# Mutations in a minibinder against a Limnobacter Hpt domain-containing protein

The target was an Hpt domain-containing protein from Limnobacter.

Target sequence: MTKTNESKIRLSGLIDMDDTLQRLGDDQQLFYQVLRWFAADLPNTLAGIETCLVSGDAQKTREAVHKLKGSAANAGATGLHAMVVEAEQLCKANELAKVKTRMVSVRQEINQIITLIEQLDD

Starting minibinder: SSEEEEKVRKELIKQILEKMKELAKQDPEALKEVAESIGAVVYFDEDDDEFYVEIPEDDGDPEKRIYIREYLESLSLVSLAVLLSQLEKALAQ

Predicted starting complex, target first:
Amino acid sequence: MTKTNESKIRLSGLIDMDDTLQRLGDDQQLFYQVLRWFAADLPNTLAGIETCLVSGDAQKTREAVHKLKGSAANAGATGLHAMVVEAEQLCKANELAKVKTRMVSVRQEINQIITLIEQLDD
Amino acid sequence: SSEEEEKVRKELIKQILEKMKELAKQDPEALKEVAESIGAVVYFDEDDDEFYVEIPEDDGDPEKRIYIREYLESLSLVSLAVLLSQLEKALAQ
Repeated sequence: MTKTNESKIRLSGLIDMDDTLQRLGDDQQLFYQVLRWFAADLPNTLAGIETCLVSGDAQKTREAVHKLKGSAANAGATGLHAMVVEAEQLCKANELAKVKTRMVSVRQEINQIITLIEQLDD
Repeated sequence: SSEEEEKVRKELIKQILEKMKELAKQDPEALKEVAESIGAVVYFDEDDDEFYVEIPEDDGDPEKRIYIREYLESLSLVSLAVLLSQLEKALAQ
């Protein structure tokens, strides 16, 4: 069993693989490229959110969180998307301390997604 | 690399703009449906010969309207790829 097969199994718990592939026209090459782009973009997106949190600017934090919400939805990262939806609502309520707390779980799931997607090329 | 990523982003945006114009001629309701699937409402401004995007604000705030290129530049590569695939699917019908 290769790491690629193990990573696909674990990813199916974090990403709705069938739904996302279907929305991409059942194009498997494009699907895996989209996953790689998602993984490559996540560190910068996460860093951007955390920078905005440190600044205390709720509107900029909301905008950064909203960007992650859209990409998570499009990638089929349903658990991540749900957490980010909640984080965005907290930004709207100017509850940045609570956003910071929720970002602990968000970061953990992002790290898992990145690791698993990077292992797909083994 | 960020340079390679920016090159891909520019190409995806170019193709999306071309496909939006094609779809608007072929089936403008399908264009609206594709935009709505990613959370956007698009309008065509005949005076500027440009598409605008309205993104509904939560809590009843006025809708924000920006030019389509500005909107597309704000999207992740993932979102751009999905949008392009949806446009291509609509054009194939």

All structures were modeled, and every binding effect below is a prediction drawn from them rather than a measurement.

## L77M and V78Y

On this prediction, L77M with V78Y would make binding much weaker than the starting design's. In binder helix 4, Leu77 had rested against target Trp37, and Val78 had nestled among target Val34, Trp37, Phe38, Asn74 and Ala75. The variant could not be placed reliably. Tyrosine may have overfilled that largely nonpolar pocket, although the two mutations were not separated here. The starting design remained the incumbent.

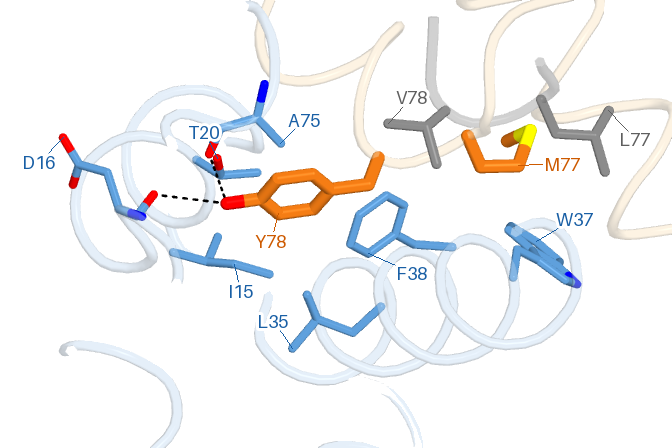
V78Y and L77M near target Trp37, Phe38 and Ala75, with old side chains in gray, new ones in orange and target residues in blue. Dashes in these pictures mark polar contacts in a single prediction; the text goes by what most predictions agree on, which may be fewer bonds.

## I66V and K89I

Taken together, I66V and K89I appeared to favor binding strongly in the model, and both were carried forward. Binder position 66, in strand 3, made no lasting target contact with either side chain. In helix 4, Lys89 had made none either, whereas Ile89 grazed target Gln22, Arg23 and Gly25. Removing a positive charge near Arg23 may have helped, but such light contact hardly explained the large gain, and neither mutation could be credited alone.

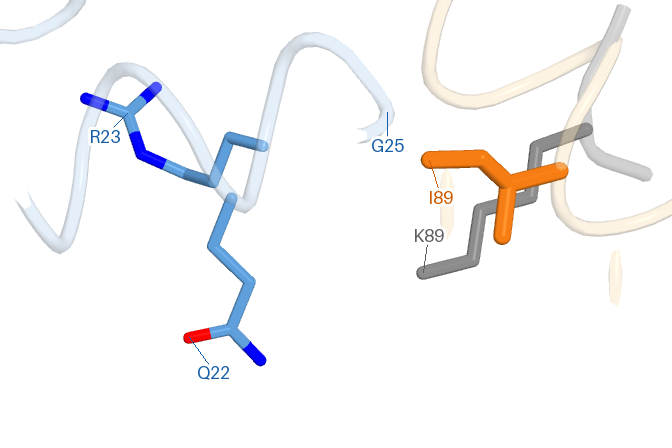
K89I beside target Gln22, Arg23 and Gly25.

## V78L and A81I

As a result of V78L and A81I, much predicted affinity was lost, and the pair was dropped. Binder Val78 had occupied the pocket by target Phe38, while Ala81, a helical turn away, had only skimmed target Leu24, Val34 and Trp37. No dependable binding mode emerged. Both replacements were hydrophobic but larger, suggesting a shortage of room.

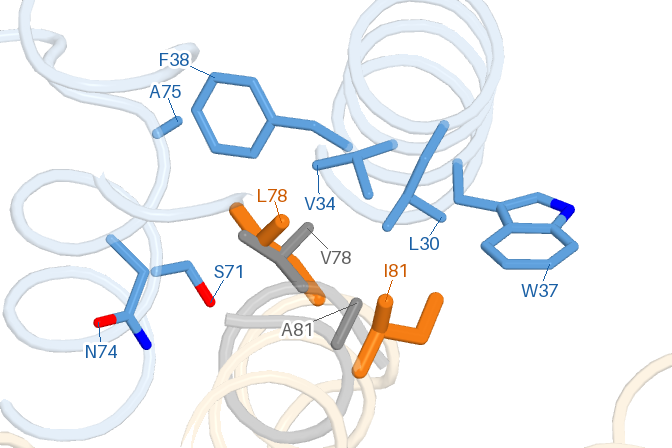
V78L and A81I with target Leu30, Val34, Trp37 and Phe38.

## Y43F and V82A

For the variant with Y43F and V82A, binding was expected to be weaker than the incumbent's, and neither was kept. Binder position 43, in strand 1, had no persistent target contact before or after. In helix 4, Val82 had lain against target Leu24 and Asn74, but alanine reached only Asn74, giving up a hydrophobic contact.

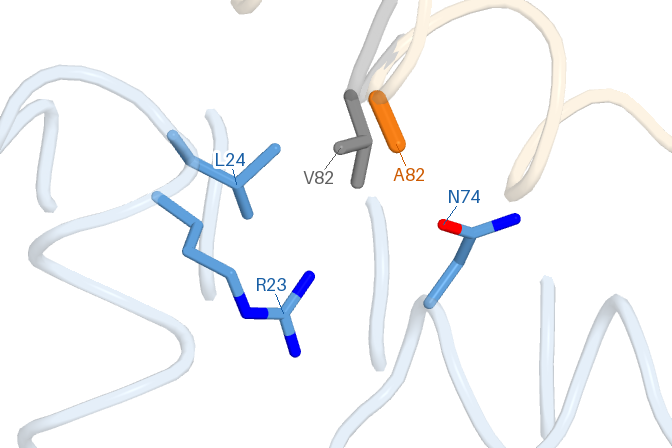
V82A near target Arg23, Leu24 and Asn74.

## Y43F

On this prediction, Y43F alone would leave binding about the same, and it was not adopted. Neither aromatic ring engaged the target. This pointed to V82A, and probably its lost contact with target Leu24, as the source of the preceding decline.

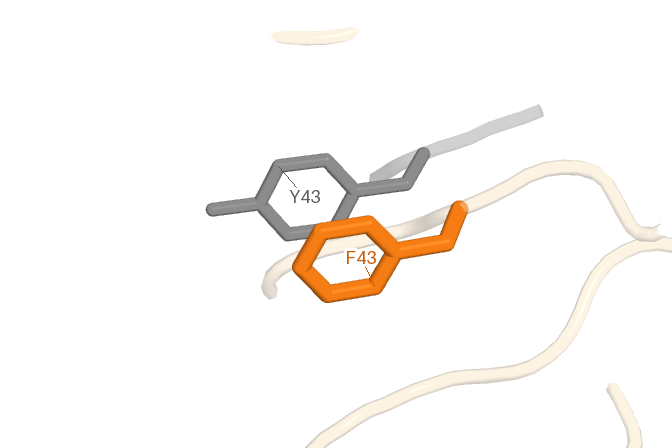
Y43F, with no target residue close enough to be drawn.

## S37V

Taken on its own, S37V appeared to favor binding in the model, and it joined the incumbent. Ser37, in binder helix 2, had lacked a steady target contact, while Val37 formed a backbone hydrogen bond to target Asn74. Valine's side chain cannot hydrogen bond, so it presumably helped position the main chain. The gain came despite the loss of a salt bridge between binder Asp58 and target Lys92.

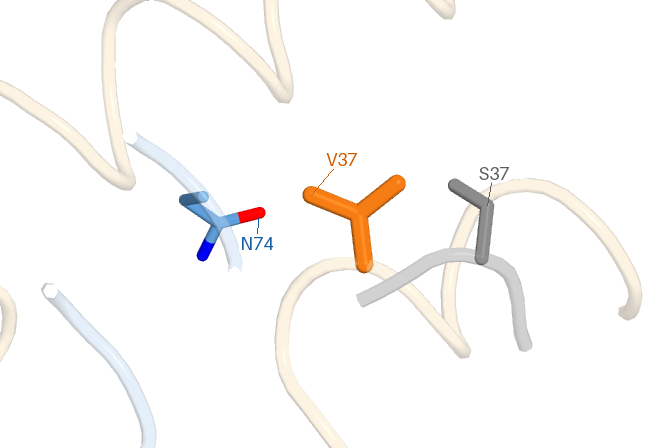
S37V beside target Asn74.

## S85L

As a result of S85L, predicted affinity fell sharply, and serine stayed. Ser85, in binder helix 4, had sat against target Leu24, and with leucine there the model settled on no convincing complex. Although two leucines suit each other chemically, the gap was probably too narrow.

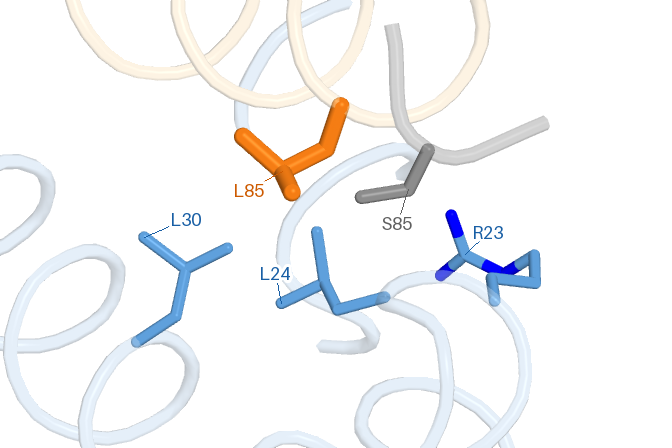
S85L near target Arg23, Leu24 and Leu30.

## V82K and Q86Y

For the variant with V82K and Q86Y, binding was expected to be far weaker than the incumbent's, and both were rejected. Binder Val82 had contacted target Leu24 and Asn74, and Gln86, one turn further along, had hydrogen bonded to the backbone of target Arg23. The variant's position on the target was uncertain. A charge beside Leu24, a ring replacing the hydrogen-bonding amide, or both could have been responsible.

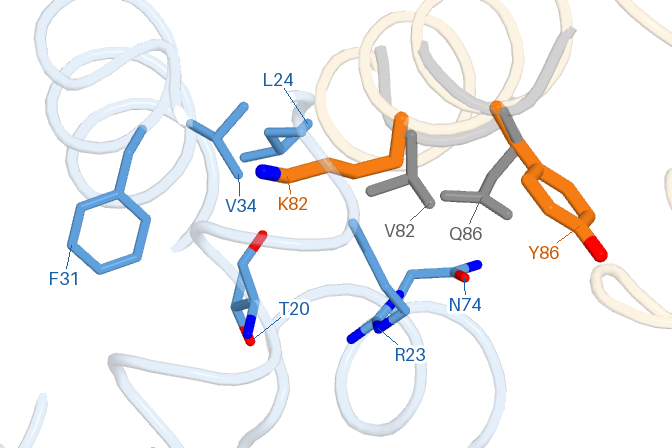
V82K and Q86Y laid onto the earlier design's pose, near target Arg23, Leu24 and Asn74.

## L77H and A81Q

On this prediction, L77H with A81Q would make binding weaker, so the incumbent stood. Binder His77 met target Trp37 as leucine had. Gln81 pressed against target Leu30, Val34 and Trp37, where alanine had made only light contacts, and binder Val82 lost touch with target Leu24. Polar groups on a nonpolar surface may have been costly, or the longer glutamine may have displaced the helix.

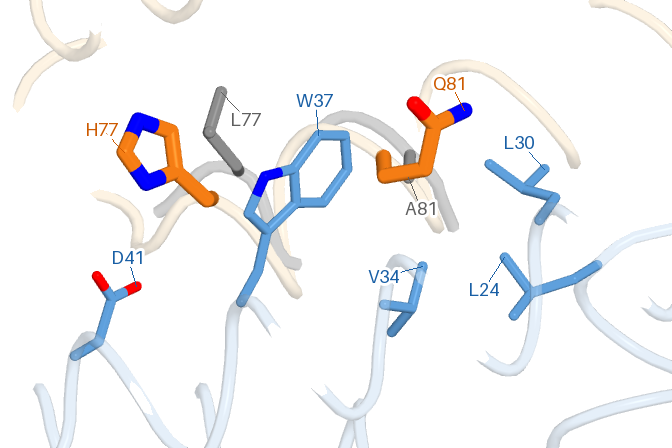
A81Q and L77H with target Leu24, Leu30, Val34 and Trp37.

## V37I and S85D

Taken together, V37I and S85D appeared to disfavor binding strongly in the model, and were discarded. Binder Val37 had supplied the backbone hydrogen bond to target Asn74, and Ser85 had adjoined target Leu24. No trustworthy pose was found. Burying a carboxylate against leucine was a plausible penalty, though the larger isoleucine could also have contributed.

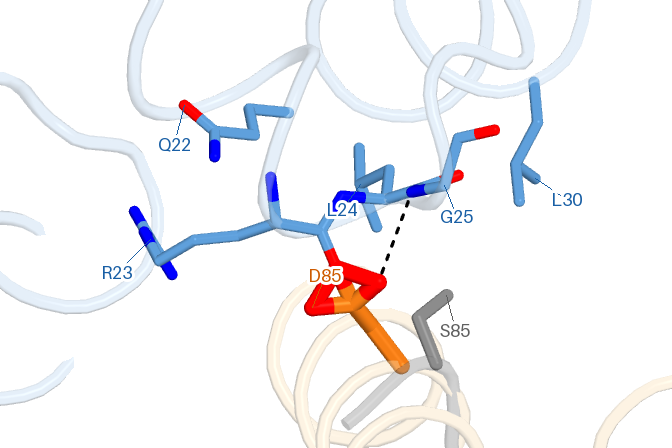
S85D near target Arg23, Leu24 and Leu30.

## D59W

As a result of D59W, predicted affinity was neither clearly gained nor lost, and the incumbent was retained. Asp59, in a binder loop, had been close to the like charge of target Glu88. Tryptophan instead lay against target Arg62, Glu63 and His66, while binder Asp58 gained a backbone hydrogen bond to Arg62 and contact with target Lys92. These apparently favorable changes did not explain the flat result.

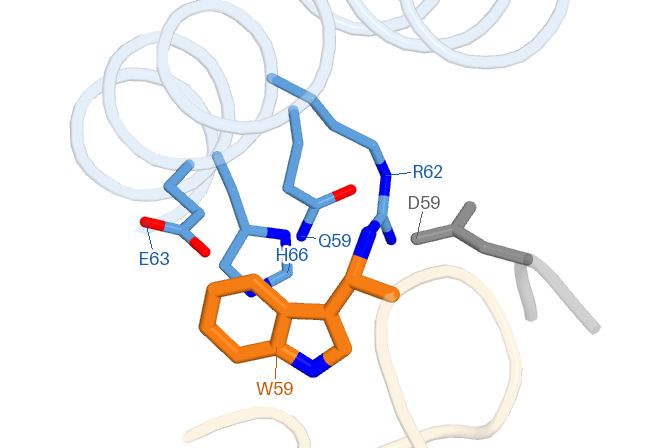
D59W near target Arg62, Glu63 and His66, with the old binder laid onto the new pose.

## D58G and S85A

For the variant with D58G and S85A, binding was expected to be on par with the incumbent's, and neither was carried forward. Binder Asp58 had only brushed target Arg62 and Lys92, and glycine made no steady contact. Ala85 preserved serine's contact with target Leu24. Unless opposing effects canceled, the loop contact mattered little and position 85 needed smallness more than a hydroxyl.

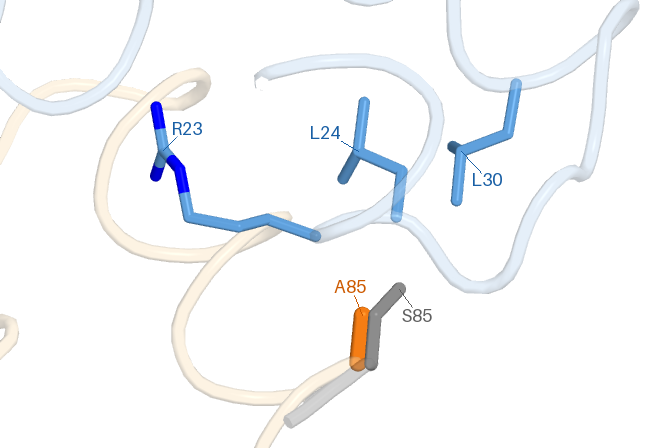
S85A near target Arg23, Leu24 and Leu30.

## A81K and I89N

On this prediction, A81K with I89N would make binding much weaker, and both were dropped. Binder Ala81 had lightly touched target Leu24, Val34 and Trp37, as Ile89 had touched target Gln22, Arg23 and Gly25. The complex was no longer modeled with confidence. A long, charged lysine seemed ill suited to alanine's nonpolar surroundings, but its effect could not be separated from that of losing isoleucine.

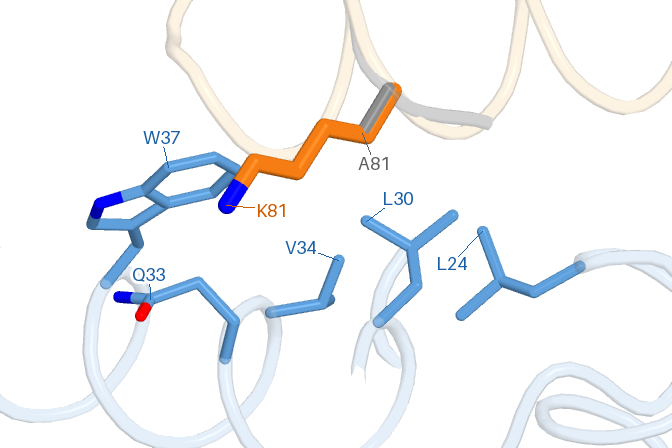
A81K laid onto the earlier design's pose, near target Leu24, Leu30, Val34 and Trp37.

## V78Y

Taken on its own, V78Y appeared to disfavor binding strongly in the model, and valine was kept. Binder Val78 had fitted among target Val34, Trp37, Phe38, Asn74 and Ala75, and tyrosine again left the binder without a reliable placement. This mutation therefore sufficed without L77M, consistent with a pocket sized for a compact side chain.

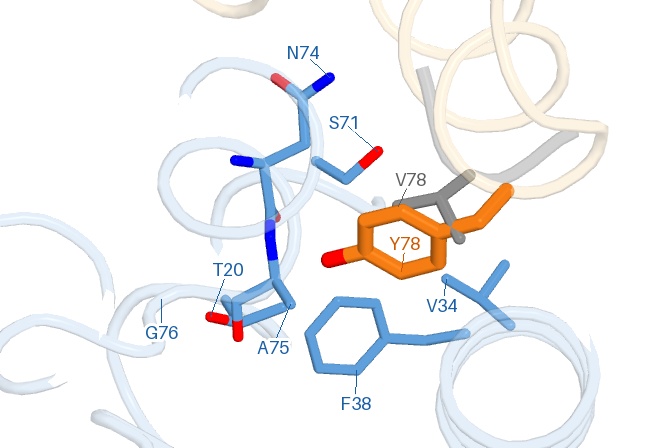
V78Y among target Val34, Phe38, Asn74 and Ala75.

## V37L and S85N

As a result of V37L and S85N, a large amount of predicted affinity was lost, and the incumbent stood. Binder Leu37 only grazed target Asn74, without valine's backbone hydrogen bond. Asn85 reached target Leu30 as well as Leu24, while binder Val82 lost its contact with Leu24. Either larger side chain might have pushed the binder out of its close fit.

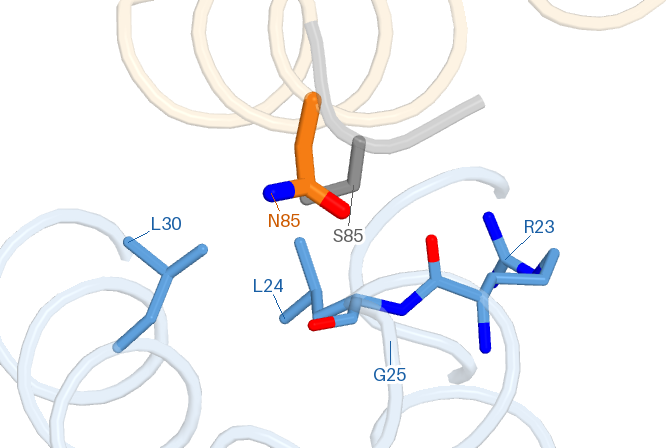
S85N near target Arg23, Leu24, Gly25 and Leu30.

## G39D and S79D

For the variant with G39D and S79D, binding was expected to be stronger than the incumbent's, and both were carried forward. Gly39, in a binder loop, had made no steady contact, whereas Asp39 hydrogen bonded to target His66. In helix 4, Asp79 maintained serine's hydrogen bond to target Asn74. Carboxylates are good acceptors for such polar partners, and the new His66 bond was a plausible contributor, but neither mutation was tested alone.

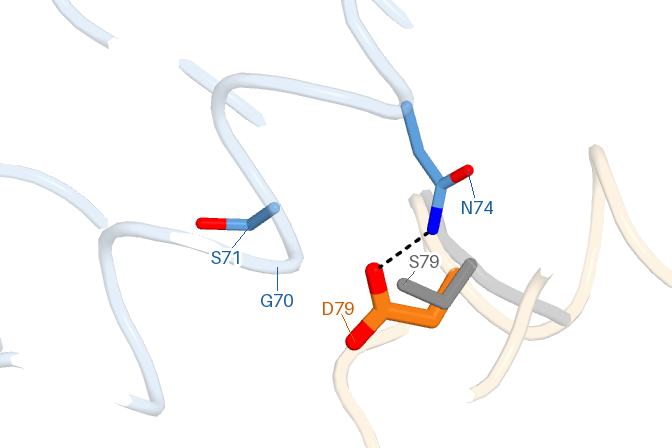
S79D beside target Gly70, Ser71 and Asn74.

## A81I

On this prediction, A81I alone would make binding much weaker, and it was rejected. Binder Ile81 leaned on target Leu30, Val34 and Trp37, replacing alanine's faint contacts, but binder Val82 lost target Leu24. The same exchange had accompanied glutamine at this position, suggesting that bulk, polar or not, wedged helix 4 away from the target.

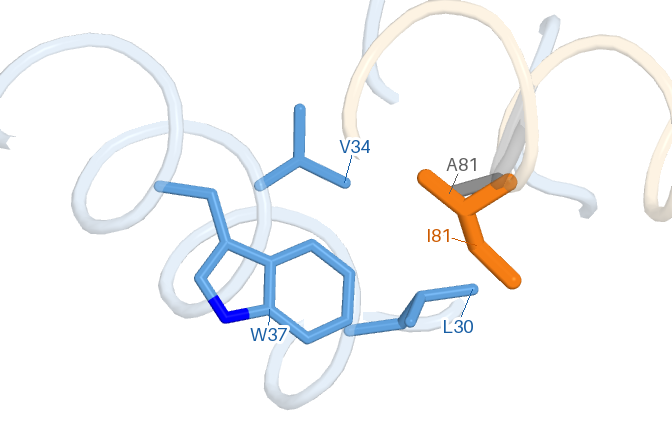
A81I against target Leu30, Val34 and Trp37.

## L77I

Taken on its own, L77I appeared to disfavor binding in the model, and leucine was retained. Both binder side chains lay against target Trp37, so the contacts did not explain the decline. Isoleucine branches closer to the backbone and may have suited the helix or the indole ring less well.

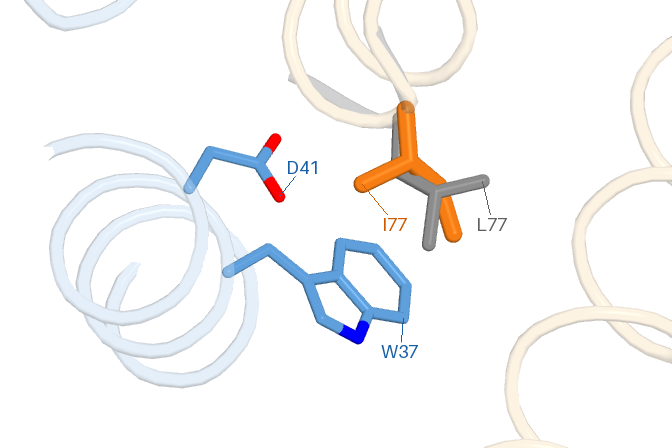
L77I near target Trp37 and Asp41.

## K64E

As a result of K64E, predicted affinity was essentially unchanged, and the mutation was not adopted. Binder position 64, in strand 3, had no lasting target contact with either charge, which probably explained its tolerance.

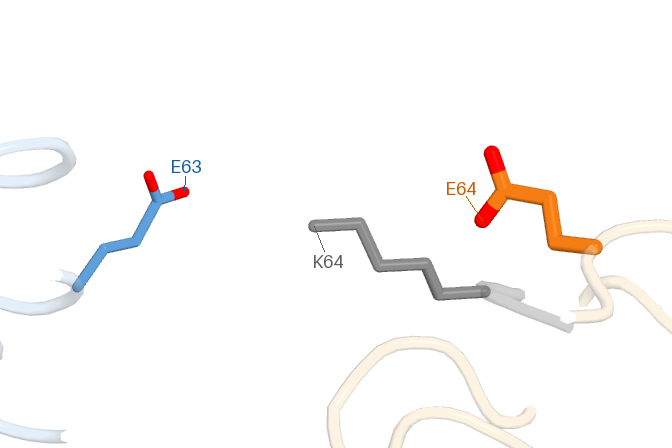
K64E near target Glu63.

## The final design and what the target favored

The best design carried S37V, G39D, I66V, S79D and K89I. It had a confidently modeled interface and was predicted to bind far better than the starting design.

Final minibinder: SSEEEEKVRKELIKQILEKMKELAKQDPEALKEVAEVIDAVVYFDEDDDEFYVEIPEDDGDPEKRVYIREYLESLSLVDLAVLLSQLEIALAQ

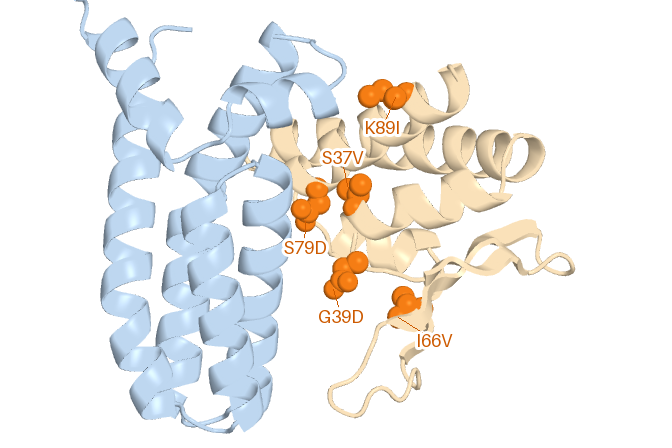
The whole final complex, with the target in pale blue, the binder in pale orange and side chains that differ from the start as orange spheres.

The predictions favored a close fit of binder helix 4 against the target's nonpolar surface. This meant compact Val78 in the pocket formed by target Val34, Trp37, Phe38, Asn74 and Ala75, Leu77 on target Trp37, and Val82 reaching target Leu24. Binder Val8, never varied, also lay against Trp37. Small residues were preferred at binder positions 81 and 85: alanine at the first, and serine or apparently alanine at the second.

Around this core, the favored design offered hydrogen bonds from the binder's Val37 backbone and Asp79 to target Asn74, from Asp39 to target His66, and from Gln86 to the target Arg23 backbone. Val66 and Ile89 were supported only as a pair, as were the two new aspartates. Binder Asp58 formed a salt bridge with target Arg62, although earlier changes to its loop had made little predicted difference.

The predictions argued against enlarging binder positions 78, 81 or 85, shortening Val82, or exchanging Leu77 for isoleucine. Charges at 81, 82 or 85 and larger residues at binder position 37 also fared poorly, though only in paired mutations. Above all, extra contacts were a poor trade when they cost binder Val82 its contact with target Leu24.